Side-chain swaps in an antibody Fv against a BON domain-containing protein

The target, from a BON domain-containing protein: MRYEIRVEGHLSETLAKAFPELSRVEMSGQTVLYGPVVDEAHLYGLLARCQSLGLRVVEMRRLPE

The starting Fv, VH and VL: VH: QVQLVQSGAEVKKPGASVKVSCKASGYTFTDYDINWMRQAPGQGLEWMGWIDTFNGLTKYADKFQGRVTFTLDTSISTAYMELSRLRSDDTAVYYCARQLSPPYGFDYWGQGTLVTVSS VL: DVVMTQSPLSLPVTLGQPASISCRSSQSLSDEIGTSLLHWYLQKPGQSPQLLIYFASERASGVPDRFSGSGSGTDFTLKISRVEAEDVGVYYCMQNFHGDPTFGQGTKLEIK

Predicted starting complex, target first:
């Protein structure tokens, strides 16, 4: 499964290392994290990781394979 | 049946503004981003910027920063591009195109809107 | 900004013969998981661009299998196995990995 998670603001290189399984692109005012997700538990873990790091998730979507 | 239909051709004088519309149909408008490009006569494609149709965030290419504004009317599935302080080298065909997400390509394009700037 | 360089800029081809278009980027376009953020478009005469290939090698919906994309890093190729009359137009590569999206200068394919 593939997902994207868009968070507010810039993601520092150090903070991005908390998501080694995902790639990122930046668009002014947000960071788009995207890539493979193994299962729903992995997805919930990614969202929990965003929350614990203080990242504000503004969009999340499943992407086509 | 995905369609992006743009407003008609415009003739403008230097110093004026133009607003081009891009009406989407055949899909959920807020599920895809909109990018704007232009193509001067006989020239290649130039990216002008991007808008996230869900949250309204924009990015403008540096060349157009301060002269271009993207807006949305999601109730009618329509994106707008306004370019101000027009000059003769703004003569081009302007395109909208949808994009699933920033890493993806632009899968459907509007038919283009010719904007001619002449005195 | 990432500079995209296409070659050739003009490509006359005999109907039924293969064609090959090169696109080179000034920086690697591979993301952390090996996906190349390089896309190909065709603009037929008098028409809007249409997406042919995304992620360097994936054909867009409705694109015939005579079109194929390949490459990674900084060097990419679009191939047409047998050119048909409907393939006439200008081909563009585009990157959207580094900074703003940027296009190559275009390759005009013509039937000779």
């Amino acid at each position: 499964m593939r997902y994207e998670i868009r968070v507010e603001g810039h993601l520092s290189e150090t903070l991005a290392k908390a998501f080694p399984e995902l790639s990122r692109v930046e668009m002014s005012g947000q960071t788009v994290l995207y890539g493979p997700v193994v299962d729903e538990a992995h997805l919930y873990g990614l969202l929990a990781r965003c929350q614990s790091l203080g990242l504000r998730v503004v969009e999340m979507r499943r992407l086509p394979e | 049946q995905v369609q992006l239909v743009q407003s008609g051709a415009e003739v403008k004088k230097p110093g004026a503004s133009v607003k081009v519309s891009c009406k989407a149909s055949g899909y959920t408008f807020t599920d895809y981003d909109i990018n704007w490009m232009r193509q001067a006569p006989g020239q290649g494609l130039e990216w002008m910027g991007w808008i996230d149709t869900f949250n309204g965030l924009t990015k403008y290419a540096d060349k157009f920063q301060g002269r271009v504004t993207f807006t949305l009317d999601t109730s009618i599935s329509t994106a707008y591009m306004e370019l101000s302080r027009l000059r003769s080298d703004d003569t081009a065909v302007y395109y909208c195109a949808r994009q699933l997400s920033p890493p993806y390509g632009f899968d459907y394009w509007g038919q283009g809107t010719l904007v001619t700037v002449s005195s | 900004d990432v500079v995209m360089t296409q070659s050739p800029l003009s490509l006359p081809v005999t109907l039924g013969q293969p064609a090959s278009i090169s696109c080179r980027s000034s920086q690697s376009l591979s993301d952390e998981i090996g996906t190349s953020l390089l896309h190909w478009y065709l603009q037929k005469p008098g028409q809007s661009p249409q997406l042919l290939i995304y992620f360097a090698s994936e054909r867009a919906s409705g694109v015939p299998d005579r079109f194929s994309g390949s490459g990674s890093g900084t060097d990419f190729t679009l191939k047409i196995s047998r050119v048909e009359a409907e393939d006439v137009g200008v081909y563009y590569c585009m990157q959207n990995f580094h900074g703003d999206p940027t296009f190559g200068q275009g390759t005009k394919l013509e039937i000779k």

The site was a set of target strands and their adjoining loops. In its charged region, target Arg6 formed salt bridges with VH Asp33 and Asp52. CDR-H3 rested against target Met27, Val32, Tyr34, Leu63 and Pro64, while CDR-L1 met the target around Ser23. Residues are numbered sequentially along each chain, not by an antibody scheme.

All structures and binding effects described here were computed, and none was measured. Each design made one swap in the parent, meaning the best design up to that point, and was compared with it.

The first design carried VL p.Ile33His in CDR-L1, and predicted binding was greatly improved. Isoleucine had only grazed the target. Histidine hydrogen-bonded to target Ser23 and the Pro20 backbone and lay against Leu22, while VH Leu57 and Pro103 gained packing elsewhere. A polar ring probably suited this loop edge because it could both pack and bond. This design became the parent.

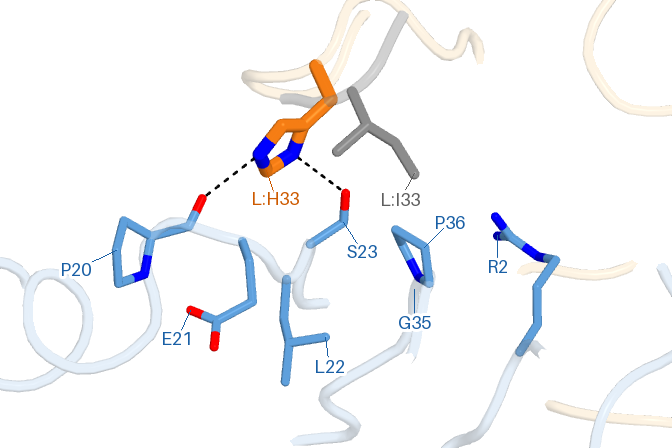
VL p.Ile33His is shown with the old side chain gray, the new one orange and target residues, including Pro20, Leu22 and Ser23, blue. Only one of the repeated predictions is pictured each time, with dashes for its possible hydrogen bonds; only those that persist from model to model count as bonds in the text.

With VH p.Pro102Trp in CDR-H3, the modelled interaction got much weaker. Proline had sat against target Met27 and Val32. Tryptophan kept Met27 and reached Val25 but left Val32, and VH Leu57 and Lys59 lost some of their packing. The bulky ring may have displaced neighbouring parts of the interface.

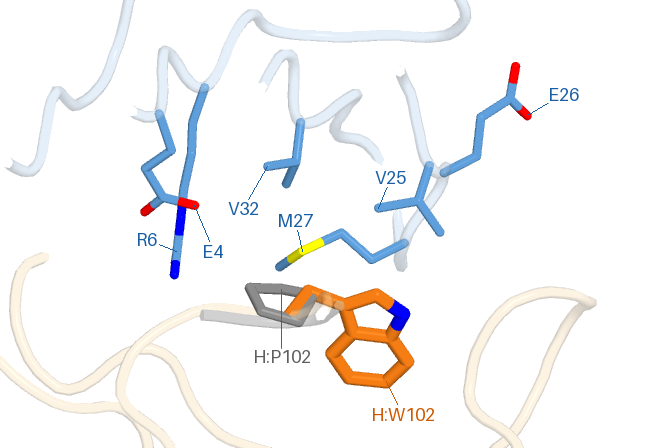
VH p.Pro102Trp is shown with target Val25, Met27 and Val32.

At the same position, VH p.Pro102Gly was predicted to weaken binding greatly. The glycine backbone hydrogen-bonded to target Glu4, but the packing against Met27 and Val32 vanished. Since both a larger and a smaller residue fared poorly, proline likely supplied a close fit along with a ring that restrained the loop.

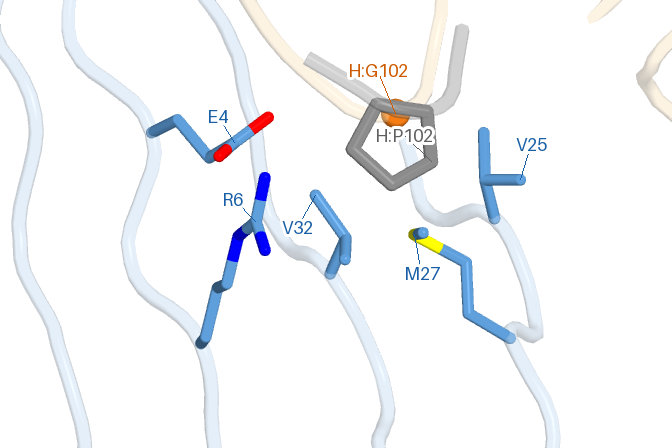
VH p.Pro102Gly is shown with target Glu4, Met27 and Val32.

Further along CDR-H3, VH p.Tyr104Trp sharply reduced predicted binding. Tryptophan preserved tyrosine's contact with target Leu63 and added one with Tyr34, so the contacts did not explain the loss. The shape of the tyrosine ring or its hydroxyl may have mattered more than extra surface.

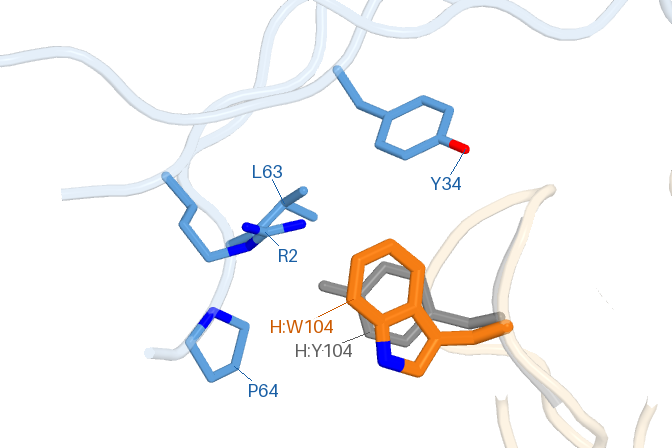
VH p.Tyr104Trp appears beside target Tyr34, Leu63 and Pro64.

The swap VH p.Asp52Asn in CDR-H2 made the modelled interaction far weaker. In the parent, aspartate formed salt bridges with target Arg6 and Arg61, despite lying near the like-charged Glu59. The new design could not be placed reliably on the target, leaving its contacts unknown. Asparagine is similar in size but neutral, which pointed to charge as the important property.

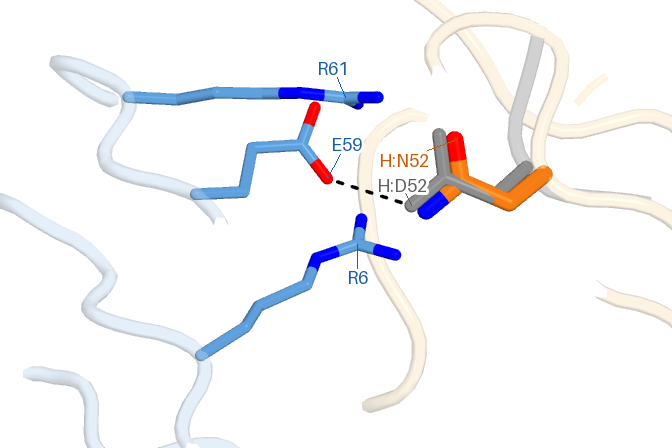
VH p.Asp52Asn is shown with target Arg6, Glu59 and Arg61.

Back in CDR-L1, VL p.His33Lys greatly reduced predicted binding. Lysine still bonded to the backbone of target Pro20 and lay along Glu21 and Leu22, but it lacked histidine's hydrogen bond to Ser23. That loss, perhaps with the cost of ordering a long charged chain, could account for the result.

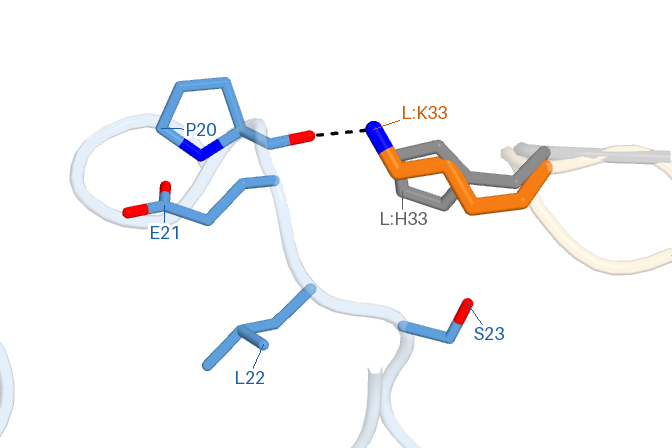
VL p.His33Lys appears with target Pro20, Glu21, Leu22 and Ser23.

In CDR-L3, VL p.Phe97Tyr was predicted to strengthen binding. Phenylalanine had hardly reached target Arg24 and Val25, whereas tyrosine settled against Val25. VL Glu32 gained contacts with target Ser23 and the Arg24 backbone, and VL His33 with target Glu21, although VH Pro103 moved off Val25. The more polar ring may have helped seat VL along this strand. The swap was carried forward with VL His33.

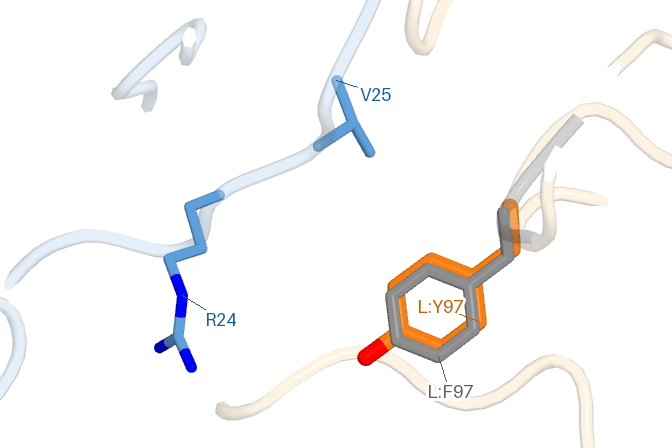
VL p.Phe97Tyr is shown beside target Arg24 and Val25.

After VH p.Thr30Gln in CDR-H1, predicted binding was essentially unchanged. Both residues only brushed target Arg61, so the longer side chain apparently found nothing useful at this margin of the site. The parent kept its threonine.

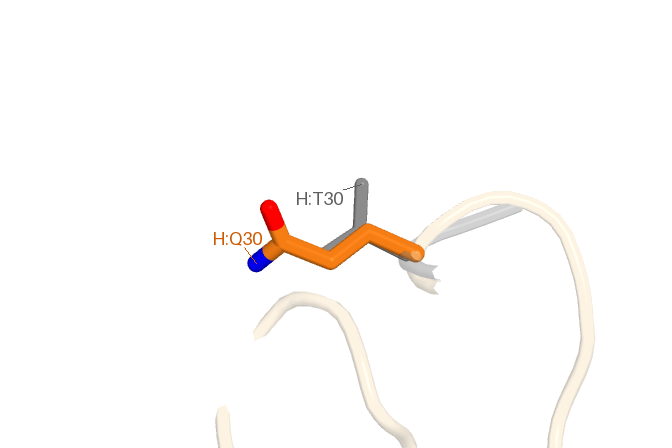
VH p.Thr30Gln is shown with no target residue near enough to draw.

The design with VH p.Thr58Gly in CDR-H2 had a much weaker modelled interaction. The threonine backbone had hydrogen-bonded to target Ser28, which glycine scarcely met. VH Leu57 also came away from target Ser28, and VH Lys59 from Met27. Glycine's flexibility probably loosened the segment, since even a backbone contact can depend on the side chain that shapes it.

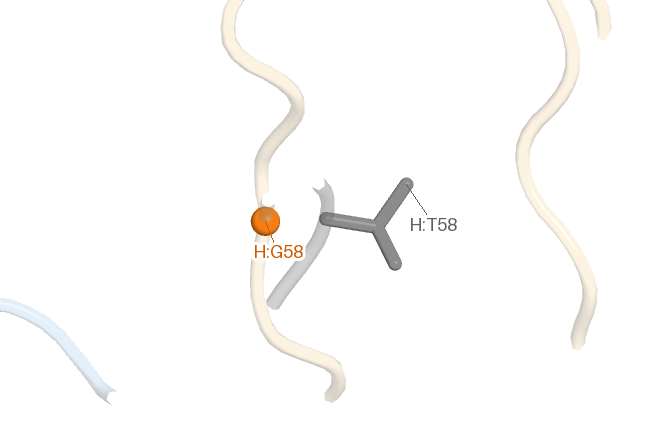
VH p.Thr58Gly is shown with no target residue in drawing range.

Placing VH p.Ser101Tyr in CDR-H3 reduced predicted binding severely. Serine had hydrogen-bonded to target Glu4, and the tyrosine design gave no trustworthy bound arrangement to inspect. Both residues carry a hydroxyl, but tyrosine holds it much farther out, on a ring for which there may have been no room.

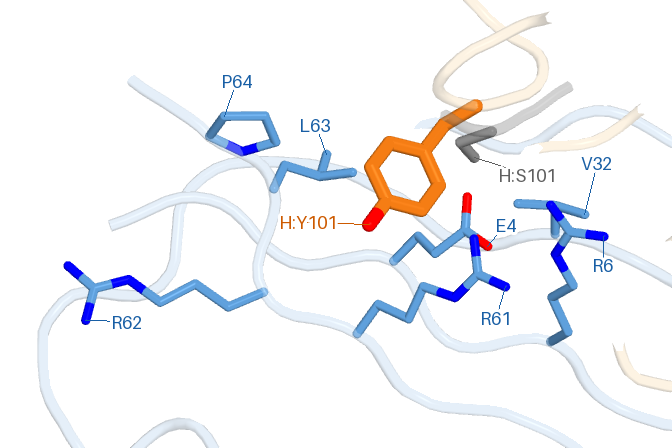
VH p.Ser101Tyr appears among target residues including Glu4, Arg6 and Arg61.

The CDR-H2 swap VH p.Trp50Glu was predicted to weaken binding greatly. Tryptophan had covered target Met27 and Ser28. Glutamate touched only Met27, and VH Leu57 also lost its contact with Ser28. A smaller, charged group was presumably a poor substitute for a broad ring beside a nonpolar methionine.

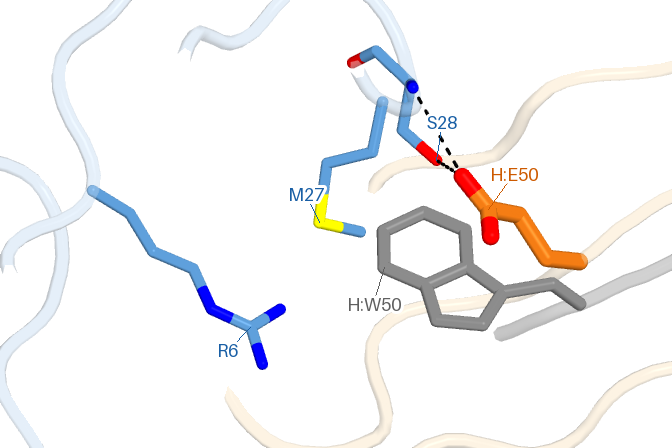
VH p.Trp50Glu is shown with target Arg6, Met27 and Ser28.

With VL p.His33Gly, the modelled interaction got weaker. Glycine bonded to target Ser23 through its backbone but gave up histidine's contacts with Pro20, Glu21 and Leu22. Farther away, VH Asp52 lost its salt bridge to target Arg61. Of the residues tried here, only histidine combined packing on the target loop with a bond to Ser23, which may explain its advantage.

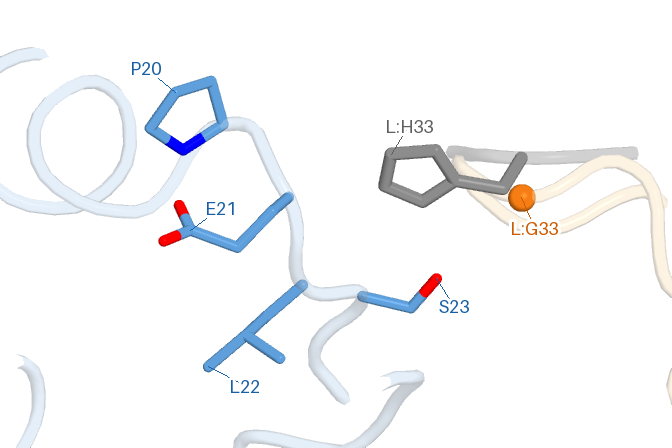
VL p.His33Gly is shown with target Pro20, Glu21, Leu22 and Ser23.

Next door, VL p.Glu32Asn reduced predicted binding. Glutamate had formed a salt bridge with target Arg24 and bonded to its backbone. Asparagine instead made hydrogen bonds with target Leu22 and Ser23, while VH Asp33 and Asp52 lost their salt bridges to target Arg61. The new neutral bonds apparently did not make up for the lost charge pairs.

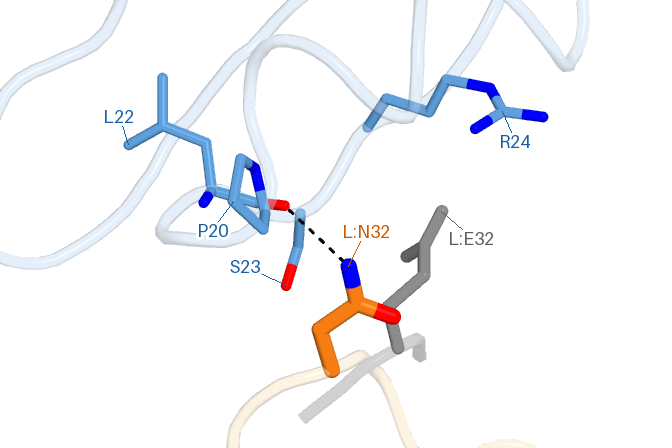
VL p.Glu32Asn appears beside target Leu22, Ser23 and Arg24.

Also in CDR-L1, VL p.Leu37Val was predicted to weaken binding. Leucine had lightly touched target Val25 and Tyr34, and the shorter valine skimmed only Tyr34, while VH Pro103 gained packing against Val25. These small changes offered no clear explanation.

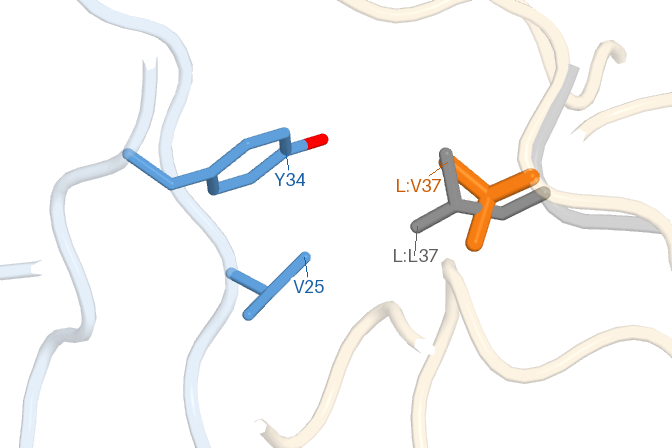
VL p.Leu37Val is shown with target Val25 and Tyr34.

The swap VH p.Leu57Asn in CDR-H2 left predicted binding about the same. Leucine had leaned on target Ser28 and Gln30, and asparagine hydrogen-bonded to those same residues. Polar groups must shed water to bond with each other, which may be why the exchange came out even. Leucine stayed in the parent.

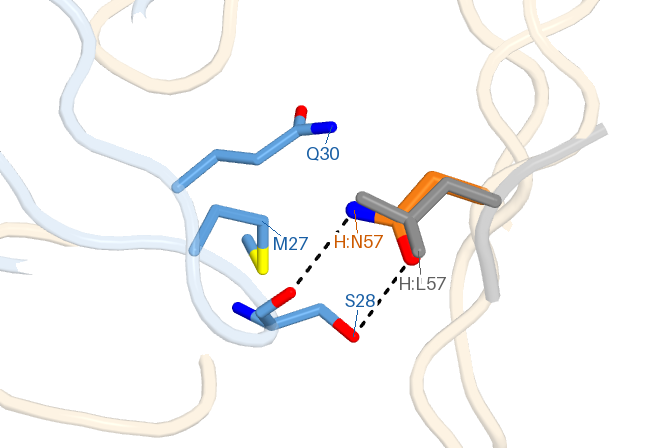
VH p.Leu57Asn appears with target Met27, Ser28 and Gln30.

In CDR-H3, VH p.Pro102Met made the modelled interaction weaker. Proline in this parent lay against target Arg6 and Val32, whereas methionine contacted Val25, Met27 and Val32. The penalty was milder than with tryptophan or glycine in an earlier parent, perhaps because methionine retained Val32. None of these replacements could restrain the backbone as proline does.

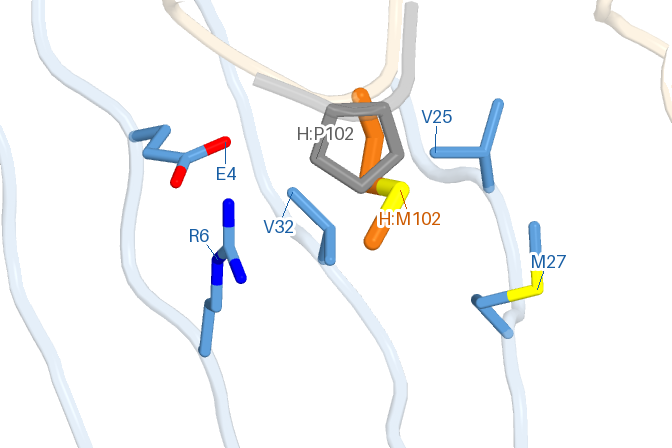
VH p.Pro102Met is shown with target Arg6, Val25, Met27 and Val32.

For VH p.Tyr104Phe, predicted binding was greatly reduced. Tyrosine had rested on target Leu63 and Pro64, but phenylalanine kept only Leu63, and VH Pro102 lost contact with target Arg6. Together with the tryptophan result, this implicated the hydroxyl, although it showed no hydrogen bond to the target in this parent.

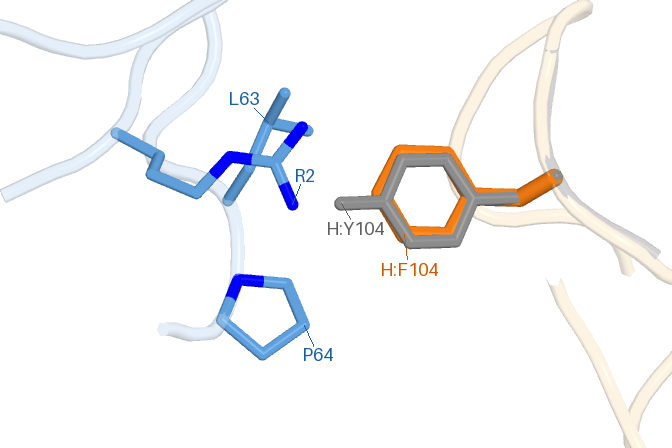
VH p.Tyr104Phe appears beside target Arg2, Leu63 and Pro64.

With VH p.Leu100Val, also in CDR-H3, the modelled interaction got stronger. Valine preserved leucine's backbone hydrogen bond to target Arg61 and its packing against Leu63 and Pro64. The differences lay nearby: VH Tyr104 gained a hydrogen bond to target Arg2 and VH Pro103 regained target Val25, while VH Pro102 left target Arg6. The shorter, branched side chain may have let the loop settle more favorably. The swap was kept.

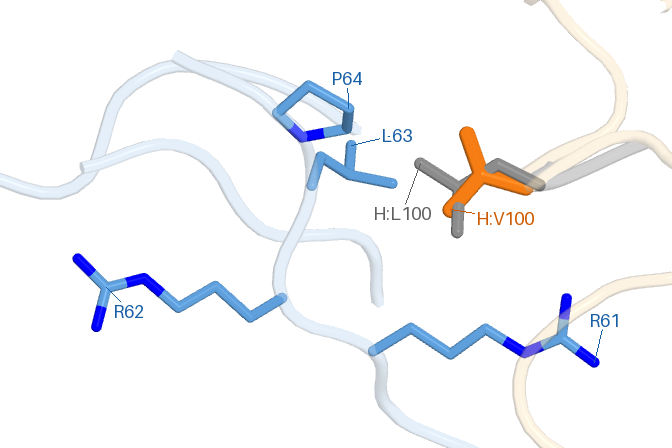
VH p.Leu100Val is shown with target Arg61, Leu63 and Pro64.

The best design overall combined VL p.Ile33His, VL p.Phe97Tyr and VH p.Leu100Val. Its predicted binding was greatly improved over the start, and its interface was modelled with confidence.

Its sequence: VH: QVQLVQSGAEVKKPGASVKVSCKASGYTFTDYDINWMRQAPGQGLEWMGWIDTFNGLTKYADKFQGRVTFTLDTSISTAYMELSRLRSDDTAVYYCARQVSPPYGFDYWGQGTLVTVSS VL: DVVMTQSPLSLPVTLGQPASISCRSSQSLSDEHGTSLLHWYLQKPGQSPQLLIYFASERASGVPDRFSGSGSGTDFTLKISRVEAEDVGVYYCMQNYHGDPTFGQGTKLEIK

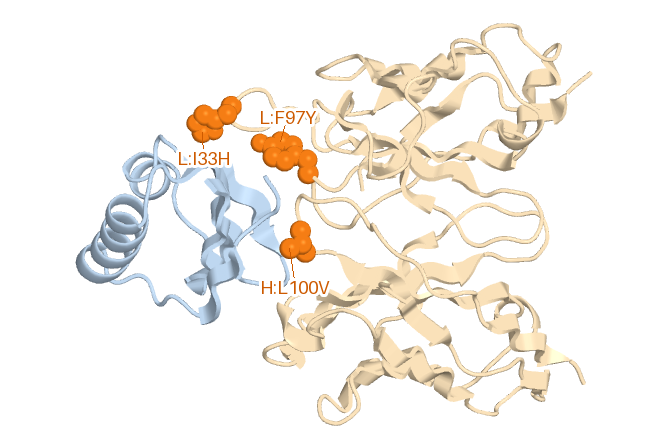
The whole final complex is shown with the target pale blue, the binder pale orange and the side chains that differ from the start as orange spheres.

Against this target, the predictions favored acidic side chains facing the arginines: VH Asp52, alongside the untested VH Asp33, at target Arg6 and Arg61, and VL Glu32 at target Arg24. Along the target stretch from Pro20 to Ser28 they favored rings, with VL His33 both packing and hydrogen-bonding, VL Tyr97 against target Val25, and VH Trp50 over target Met27. In CDR-H3 they preferred a compact VH Val100, a small VH Ser101 bonded to target Glu4, a rigid VH Pro102, and VH Tyr104 with its hydroxyl intact.

VH positions 30 and 57 each tolerated a polar replacement without predicted gain. The changes to avoid, by these predictions, were neutralizing the salt-bridging acids, adding bulk in CDR-H3, putting charged residues in place of VL His33 or VH Trp50, shortening VL Leu37, and introducing glycine where a side chain packed on the target or appeared to hold a loop in shape.